Engineer: The target is a CHAT domain-containing protein from Xenorhabdus.

Target sequence: MSWEKVFILLCSSDGHIYSAADAARRRYRVRPSRCYASLGMTNFLPLNSNPPPFRHCDLNSKLLIFAHGTVNNTIYIDGEGEFNGRQLAELLISCGLKNIGLVSIKACRSGLGNLLTTFVHNFRNRARIGWAIGYKGDIISIPWSQKHIYMSPLDVCTRILNYKMPDSYRITIVEGNTRVVHPDSRRYSHFTGVNLIDFDDD

Starting minibinder: GKLERIKALFKEYGQTELFEEAKDFGEDFLEIDKEEEEIGSVDSPEIQEKFLKLREKATKVYIKFVNANDELTKKVFNVIDE

Co-folded model of the target and the binder:
Amino acid sequence: MSWEKVFILLCSSDGHIYSAADAARRRYRVRPSRCYASLGMTNFLPLNSNPPPFRHCDLNSKLLIFAHGTVNNTIYIDGEGEFNGRQLAELLISCGLKNIGLVSIKACRSGLGNLLTTFVHNFRNRARIGWAIGYKGDIISIPWSQKHIYMSPLDVCTRILNYKMPDSYRITIVEGNTRVVHPDSRRYSHFTGVNLIDFDDD
Amino acid sequence: GKLERIKALFKEYGQTELFEEAKDFGEDFLEIDKEEEEIGSVDSPEIQEKFLKLREKATKVYIKFVNANDELTKKVFNVIDE
Repeated sequence: MSWEKVFILLCSSDGHIYSAADAARRRYRVRPSRCYASLGMTNFLPLNSNPPPFRHCDLNSKLLIFAHGTVNNTIYIDGEGEFNGRQLAELLISCGLKNIGLVSIKACRSGLGNLLTTFVHNFRNRARIGWAIGYKGDIISIPWSQKHIYMSPLDVCTRILNYKMPDSYRITIVEGNTRVVHPDSRRYSHFTGVNLIDFDDD
Repeated sequence: GKLERIKALFKEYGQTELFEEAKDFGEDFLEIDKEEEEIGSVDSPEIQEKFLKLREKATKVYIKFVNANDELTKKVFNVIDE
């Protein structure tokens, strides 16, 4: 069972970031009304659109955010600058977000430091979020690949052996302020809390 | 299967040595992953150190791969993604 709705926020005009977002758009067959970018881009509506971009997100929806990560536990949003977890949560709420099942922040090192925990905390009582995912290191995009993101060059080496690197080496996941039970959430008992979910298997 | 198809692609483009390097790093990761399973935690300092060292070494192979030949790279990723 997959998420019922997929939304995309593209934060960068960098060709590699755009290609990853566009590949995700094709892979999940994301409706045009659910693809947004911080600045106008092909296939992506402006983030300041009316009606608000994320007004129809619910607890069965996931949002994929494509951006550059920084060394300061932030993401960079073209036209706006660096956003920490609080600022990102506030931005999404200002764009109509009231409920979301999963936010995946597809930016290098977004699963390190406090970006994710700060992000979910700052939804407070203004919006409900089930889960947030970030990446434990650099991520790469291959424009002509069906998989929109690969985790580092070592992930490519293991895929040559037809072996998928376990998510515990790739991602960090944090439970949000609202319990969301999703069929694709497969937790391993050796990770306390929600550090491992296999969301990319669908 | 996929491994043999990928090996044949590397051979077709004169890159057999590169294939063997990538395969060796993949096998080294499988060994780390077996050790992690026995310990029961990827967060073990010993496992993390081995993983980071291997990841650093594998970067050189990846750079060689993406720079070797655009057609080879595309064909290999197409097989990987099937």

Every structure and outcome here is computed rather than measured.

The first edit is Phe77Ala, in binder helix 4, where the phenylalanine lies against the target's Ile142, Trp144 and Val156. Is predicted binding better afterward, or not?

Analyst: Not better. It's predicted to be worse, so the starting design remains the parent, the design that receives the next edit. Ala77 reaches only target Trp144. A methyl group probably cannot fill the hydrophobic patch that the ring covers.

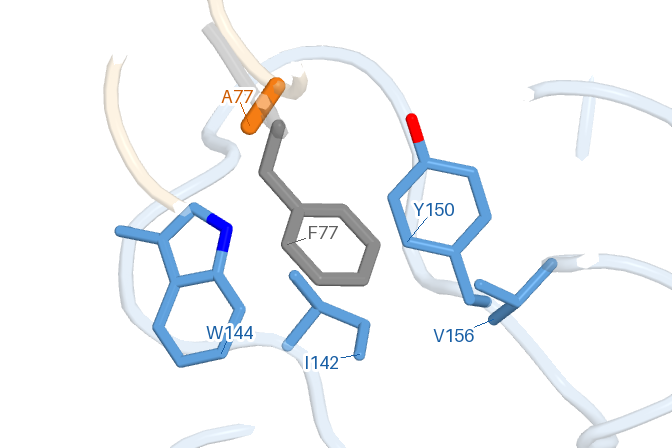
Phe77Ala is shown with the old side chain gray, the new one orange, and target Ile142, Trp144, Tyr150 and Val156 blue. The close-ups each come from a single predicted structure, whose polar contacts are dashed; some don't hold up in repeat predictions, and the text doesn't count them.

Engineer: Binder Asp33, in helix 2, hydrogen-bonds to target Tyr163. What would you expect Asp33Lys to do to binding strength, if anything?

Analyst: Probably strengthen it, by the prediction, and this variant becomes the parent. Lys33 gives up that bond and rests against target Tyr163 and Tyr169, whose rings may suit its long chain and positive charge. New hydrogen bonds from binder Glu36 to target Tyr169 and binder Thr59 to target Asp138 may also contribute.

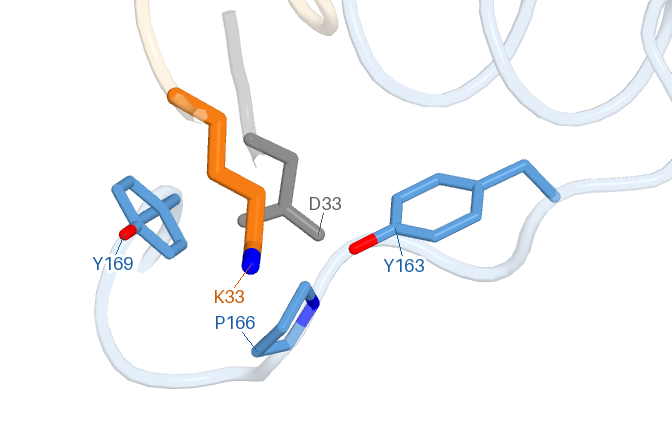
Asp33Lys is shown with target Tyr163, Pro166 and Tyr169.

Engineer: In binder helix 3, Phe51 touches target Tyr169, while Arg55 touches target Lys136 and hydrogen-bonds to the Tyr169 backbone. Does Phe51Tyr + Arg55Leu impair binding?

Analyst: No; predicted binding is left about the same, and the parent stays. Tyr51 takes over the backbone bond and adds target Leu154 and Met165. Leu55 meets target Gly137, Asp138, Pro153 and Leu154, while binder Thr59 loses its hydrogen bond. Gains and losses may cancel, though the edits cannot be judged separately.

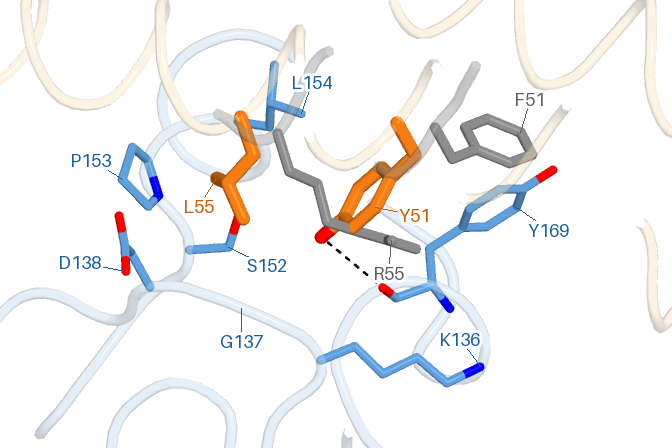
Phe51Tyr + Arg55Leu is shown with target Lys136, Gly137, Asp138, Pro153, Leu154 and Tyr169.

Engineer: Binder Phe29, in helix 2, sits among target Leu154, Thr158, Tyr163, Met165 and Tyr169. Is predicted binding better after Phe29Tyr?

Analyst: No, it's modelled as worse, and the edit is dropped. Tyr29 loses target Leu154 but keeps the rest. Its hydroxyl may be awkward to accommodate in these largely nonpolar surroundings.

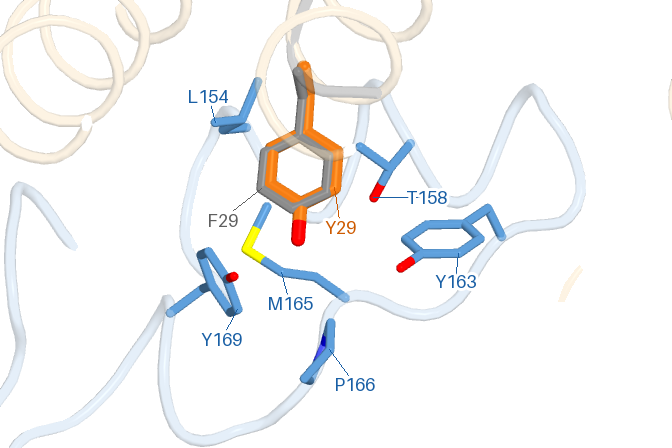
Phe29Tyr is shown among target Leu154, Thr158, Tyr163, Met165, Pro166 and Tyr169.

Engineer: Binder Glu36, also in helix 2, touches and hydrogen-bonds to target Tyr169. What would you expect from Glu36Met?

Analyst: Probably nothing: predicted binding is about level, so the parent stands. Met36 still touches the tyrosine without the hydrogen bond, and nearby contacts shuffle. That bond seems to be dispensable.

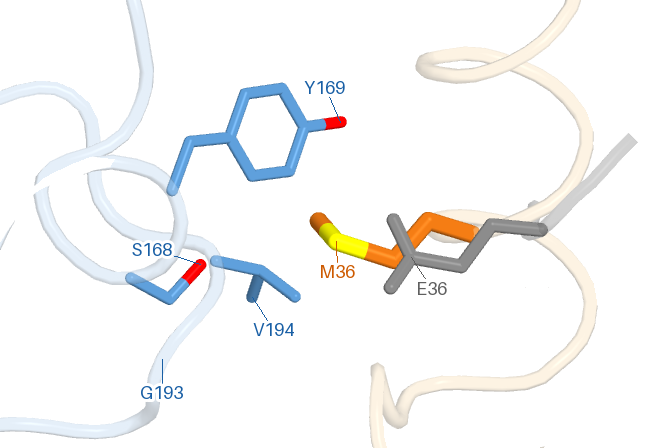
Glu36Met is shown with target Ser168, Tyr169, Gly193 and Val194.

Engineer: Binder Ile80, in helix 4, leans on target Arg159. Does Ile80His impair binding?

Analyst: Yes, predicted binding is severely impaired, and isoleucine stays. The variant cannot be placed reliably on the target, so there are no new contacts to interpret. A polar ring may be a poor partner for the hydrocarbon stretch of the arginine.

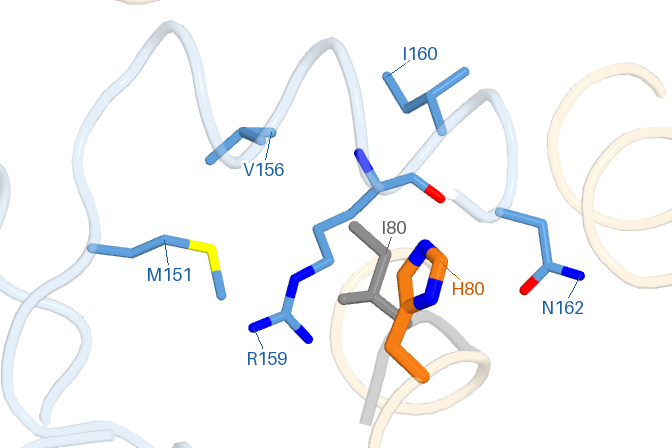
Ile80His is laid onto the parent's pose beside target Met151, Val156, Arg159, Ile160 and Asn162.

Engineer: Phe19Tyr + Ile80Gln changes that same neighbor of target Arg159, along with a helix 2 phenylalanine touching target Ile160. Is predicted binding better, or not?

Analyst: It's predicted to be far worse, and neither edit is kept. Again the binder's placement is uncertain. Both edits add polarity at hydrophobic contacts. The histidine result casts suspicion on position 80, but neither edit is isolated here.

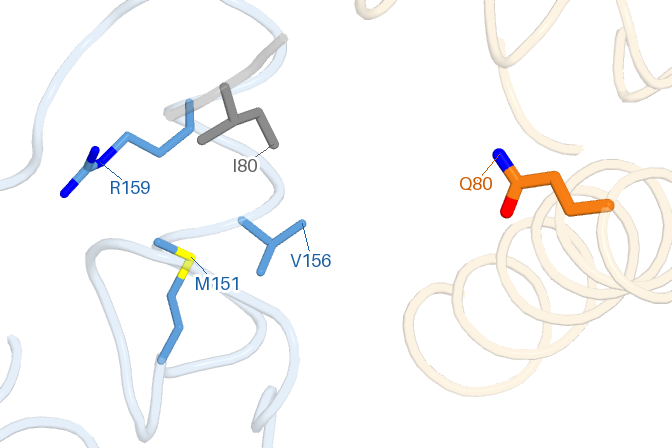
Ile80Gln is laid onto the parent's pose beside target Met151, Val156 and Arg159.

Engineer: Binder Ala58, in helix 3, touches target Pro153 and Leu154. What would you expect Ala58Tyr to do to binding strength?

Analyst: Weaken it greatly, according to the prediction, so alanine stays. No dependable arrangement of the complex emerges. The helices probably approach too closely here to admit a ring.

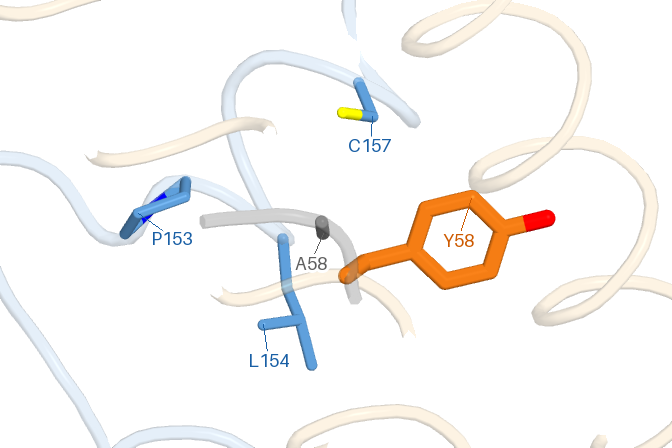
Ala58Tyr is shown with target Pro153, Leu154 and Cys157.

Engineer: Binder Glu36 still hydrogen-bonds to target Tyr169, and binder Leu52, in helix 3, only grazes target Arg109 and Leu112. Does Glu36Ala + Leu52Glu impair binding?

Analyst: No, it improves predicted binding, and both edits pass into the parent. Ala36 hardly reaches target Tyr169, while Glu52 forms a salt bridge with target Arg109. Binder Tyr62 and Val66 also gain contact with target Ile142 and Trp144, respectively. Trading a marginal hydrophobic contact for a charge pair is a plausible explanation, but the credit belongs to the edits jointly.

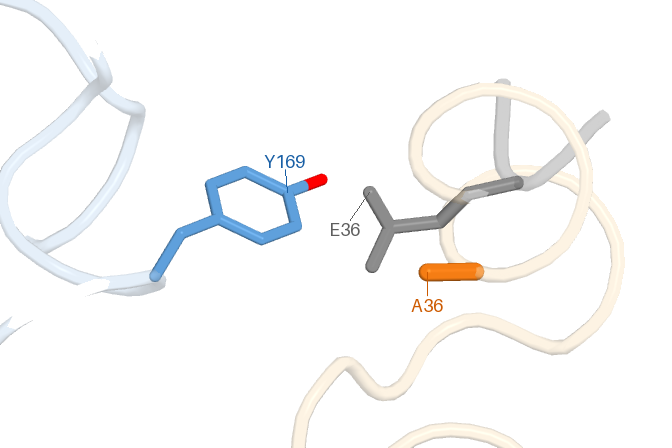
Glu36Ala is shown beside target Tyr169.

Engineer: In this parent, binder Phe29 touches target Thr158, Tyr163, Met165 and Tyr169. Is predicted binding better after Phe29Tyr here?

Analyst: Not better; it's modelled as essentially unchanged, so phenylalanine stays. Tyr29 keeps the same partners. The hydroxyl appears tolerable in this setting, but it gains no hydrogen bond to the target.

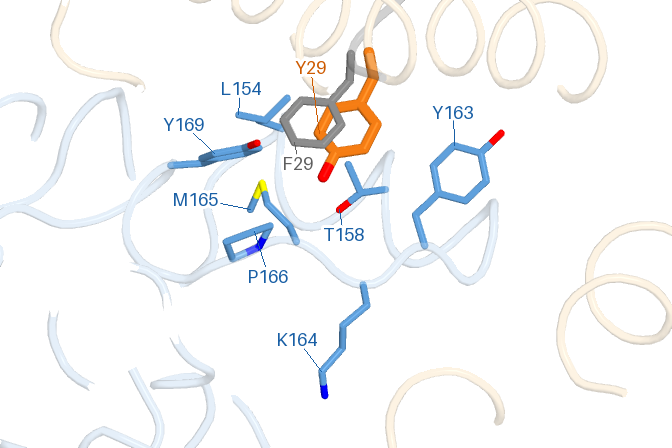
Phe29Tyr is shown with target Leu154, Thr158, Tyr163, Lys164, Met165, Pro166 and Tyr169.

Engineer: Binder Phe51 rests against target Tyr169. What effect, if any, would you expect from Phe51Gly?

Analyst: Weaker binding is predicted, and the parent is retained. Gly51 makes no lasting contact with the target. Losing the ring probably matters, and glycine's flexibility may also loosen helix 3.

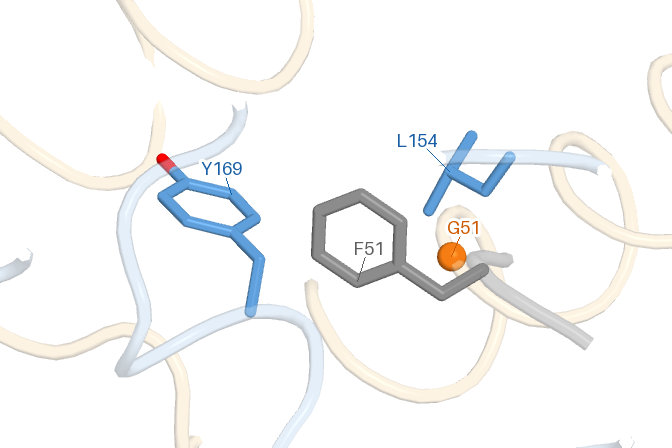
Phe51Gly is shown with target Leu154 and Tyr169.

Engineer: Binder Phe19 touches target Ile160. Does Phe19Val impair binding?

Analyst: Yes, computed binding is impaired, so the edit is dropped. Val19 has no consistent target partner, and binder Lys2 loses target Asn162. Valine is hydrophobic but is probably too short to span the gap.

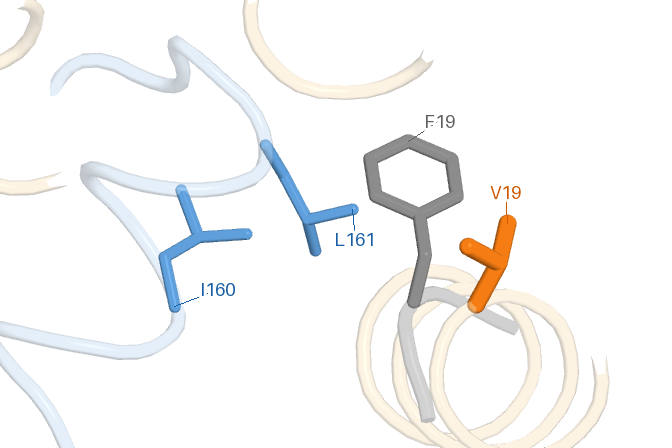
Phe19Val is shown with target Ile160 and Leu161.

Engineer: Ala58Phe replaces the binder alanine facing target Pro153 and Leu154. Is predicted binding better, or not?

Analyst: It's predicted to be far worse, and the parent stands. Phe58 touches target Leu154 and Cys157 but loses Pro153. Since tyrosine and phenylalanine both fare so poorly, bulk is a likelier cause than polarity.

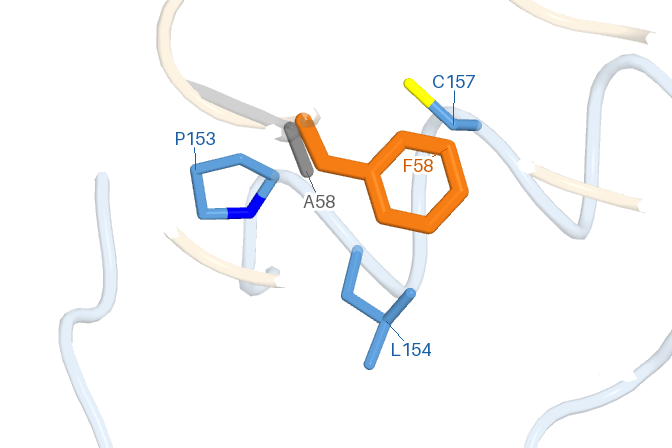
Ala58Phe is shown with target Pro153, Leu154 and Cys157.

Engineer: What would you expect Ile80Met to do, at the binder's contact with target Arg159?

Analyst: Probably weaken binding, as modelled, so isoleucine remains. Met80 keeps target Arg159 and adds Ile160, so the contacts don't explain the decline. One possibility is the cost of holding a more flexible side chain still.

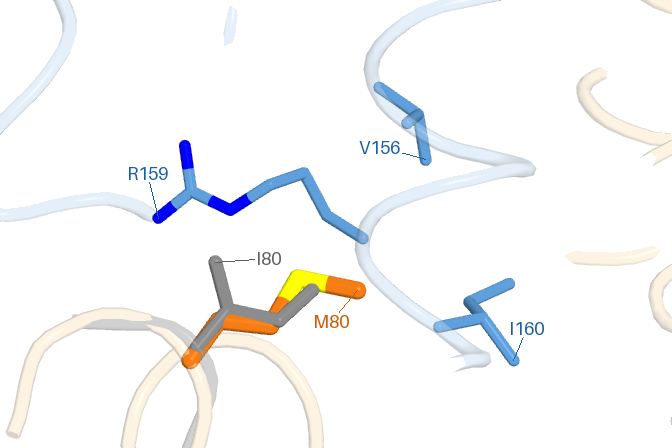
Ile80Met is shown with target Val156, Arg159 and Ile160.

Engineer: Binder Phe25, in helix 2, touches target Cys157 in the starting design but has no stable target contact in the parent. Does Phe25Val impair binding?

Analyst: No, predicted binding improves, and this variant becomes the parent. Val25 settles against target Cys157, and binder Lys74 regains target Trp144. A compact hydrophobic side chain may fit beside the target helix more easily than the ring.

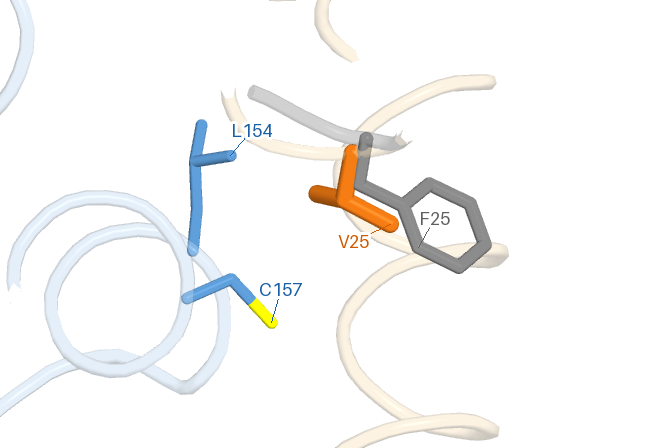
Phe25Val is shown with target Leu154 and Cys157.

Engineer: Binder Ile80 still lies against target Arg159. Is predicted binding better after Ile80Val?

Analyst: No, it's computed to be worse, and the edit is not kept. Val80 still touches the arginine, but binder Thr59, Phe65 and Val66 lose target Pro153, Ile160 and Trp144, respectively. Together with the other replacements, this suggests that isoleucine's particular length and shape matter.

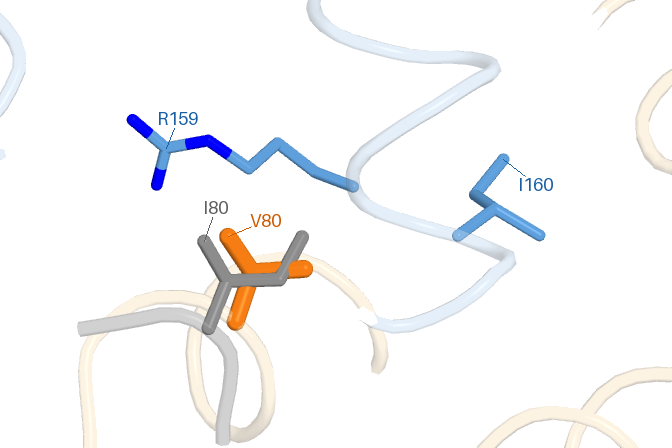
Ile80Val is shown with target Arg159 and Ile160.

Engineer: Binder Phe29 now contacts target Leu154, Thr158, Tyr163, Met165, Pro166 and Tyr169. What would you expect Phe29Tyr to do in this parent?

Analyst: The prediction is weaker binding, so the parent stays. Tyr29 loses target Pro166, although binder Asp81 gains a hydrogen bond to target His148. Tyrosine is neutral where it preserves phenylalanine's contacts and unfavorable where it sheds one, so tolerance for the hydroxyl may depend on how snugly the ring sits.

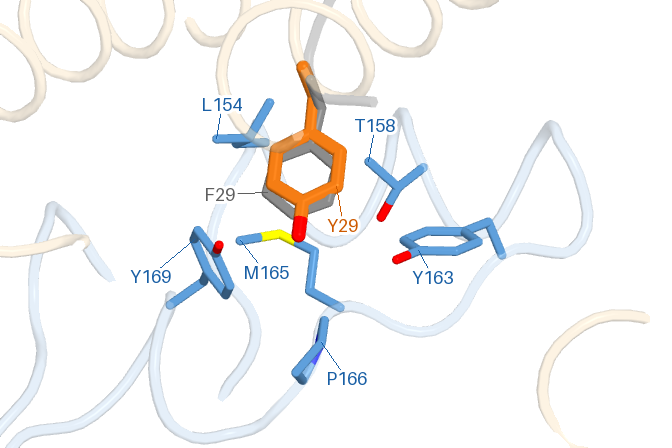
Phe29Tyr is shown beside target Leu154, Thr158, Tyr163, Met165, Pro166 and Tyr169.

Engineer: Which design ranks highest overall?

Analyst: The one carrying Phe25Val + Asp33Lys + Glu36Ala + Leu52Glu. It is predicted to bind far better than the start, with a confidently modelled interface.

Its sequence: GKLERIKALFKEYGQTELFEEAKDVGEDFLEIKKEAEEIGSVDSPEIQEKFEKLREKATKVYIKFVNANDELTKKVFNVIDE

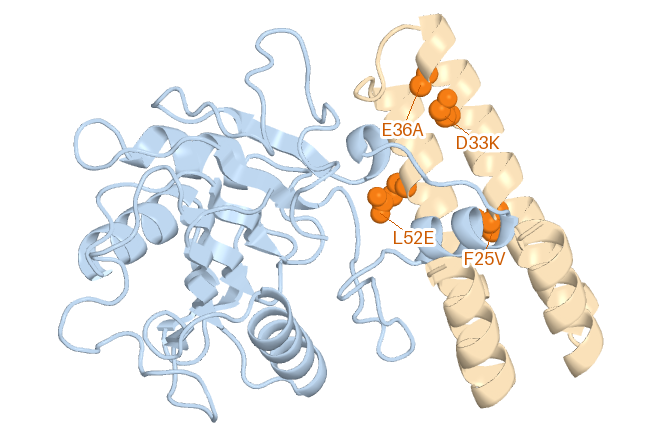
The whole final complex is shown with the target pale blue, the binder pale orange, and side chains that differ from the start as orange spheres.

Engineer: What does this target want from a binder?

Analyst: The predictions favor a closely fitted hydrophobic surface around the target helix from Pro153 to Leu161 and its flanking residues. Binder phenylalanines carry much of it: Phe77 against target Ile142, Trp144 and Val156, Phe19 against target Ile160, Phe51 against target Tyr169, and Phe29 among target Thr158, Tyr163, Met165 and Tyr169. Elsewhere on the binder, they favor a small alanine at 58, a compact valine at 25 and isoleucine at 80.

Among charged binder residues, they favor Lys33 near target Tyr169, and Glu52 opposite target Arg109, the latter seen only together with Ala36. They argue against rings at 58, much smaller side chains at 19, 51 or 77, and polar or even similar hydrophobic replacements at 80. A hydroxyl at 29 is at best neutral for predicted binding.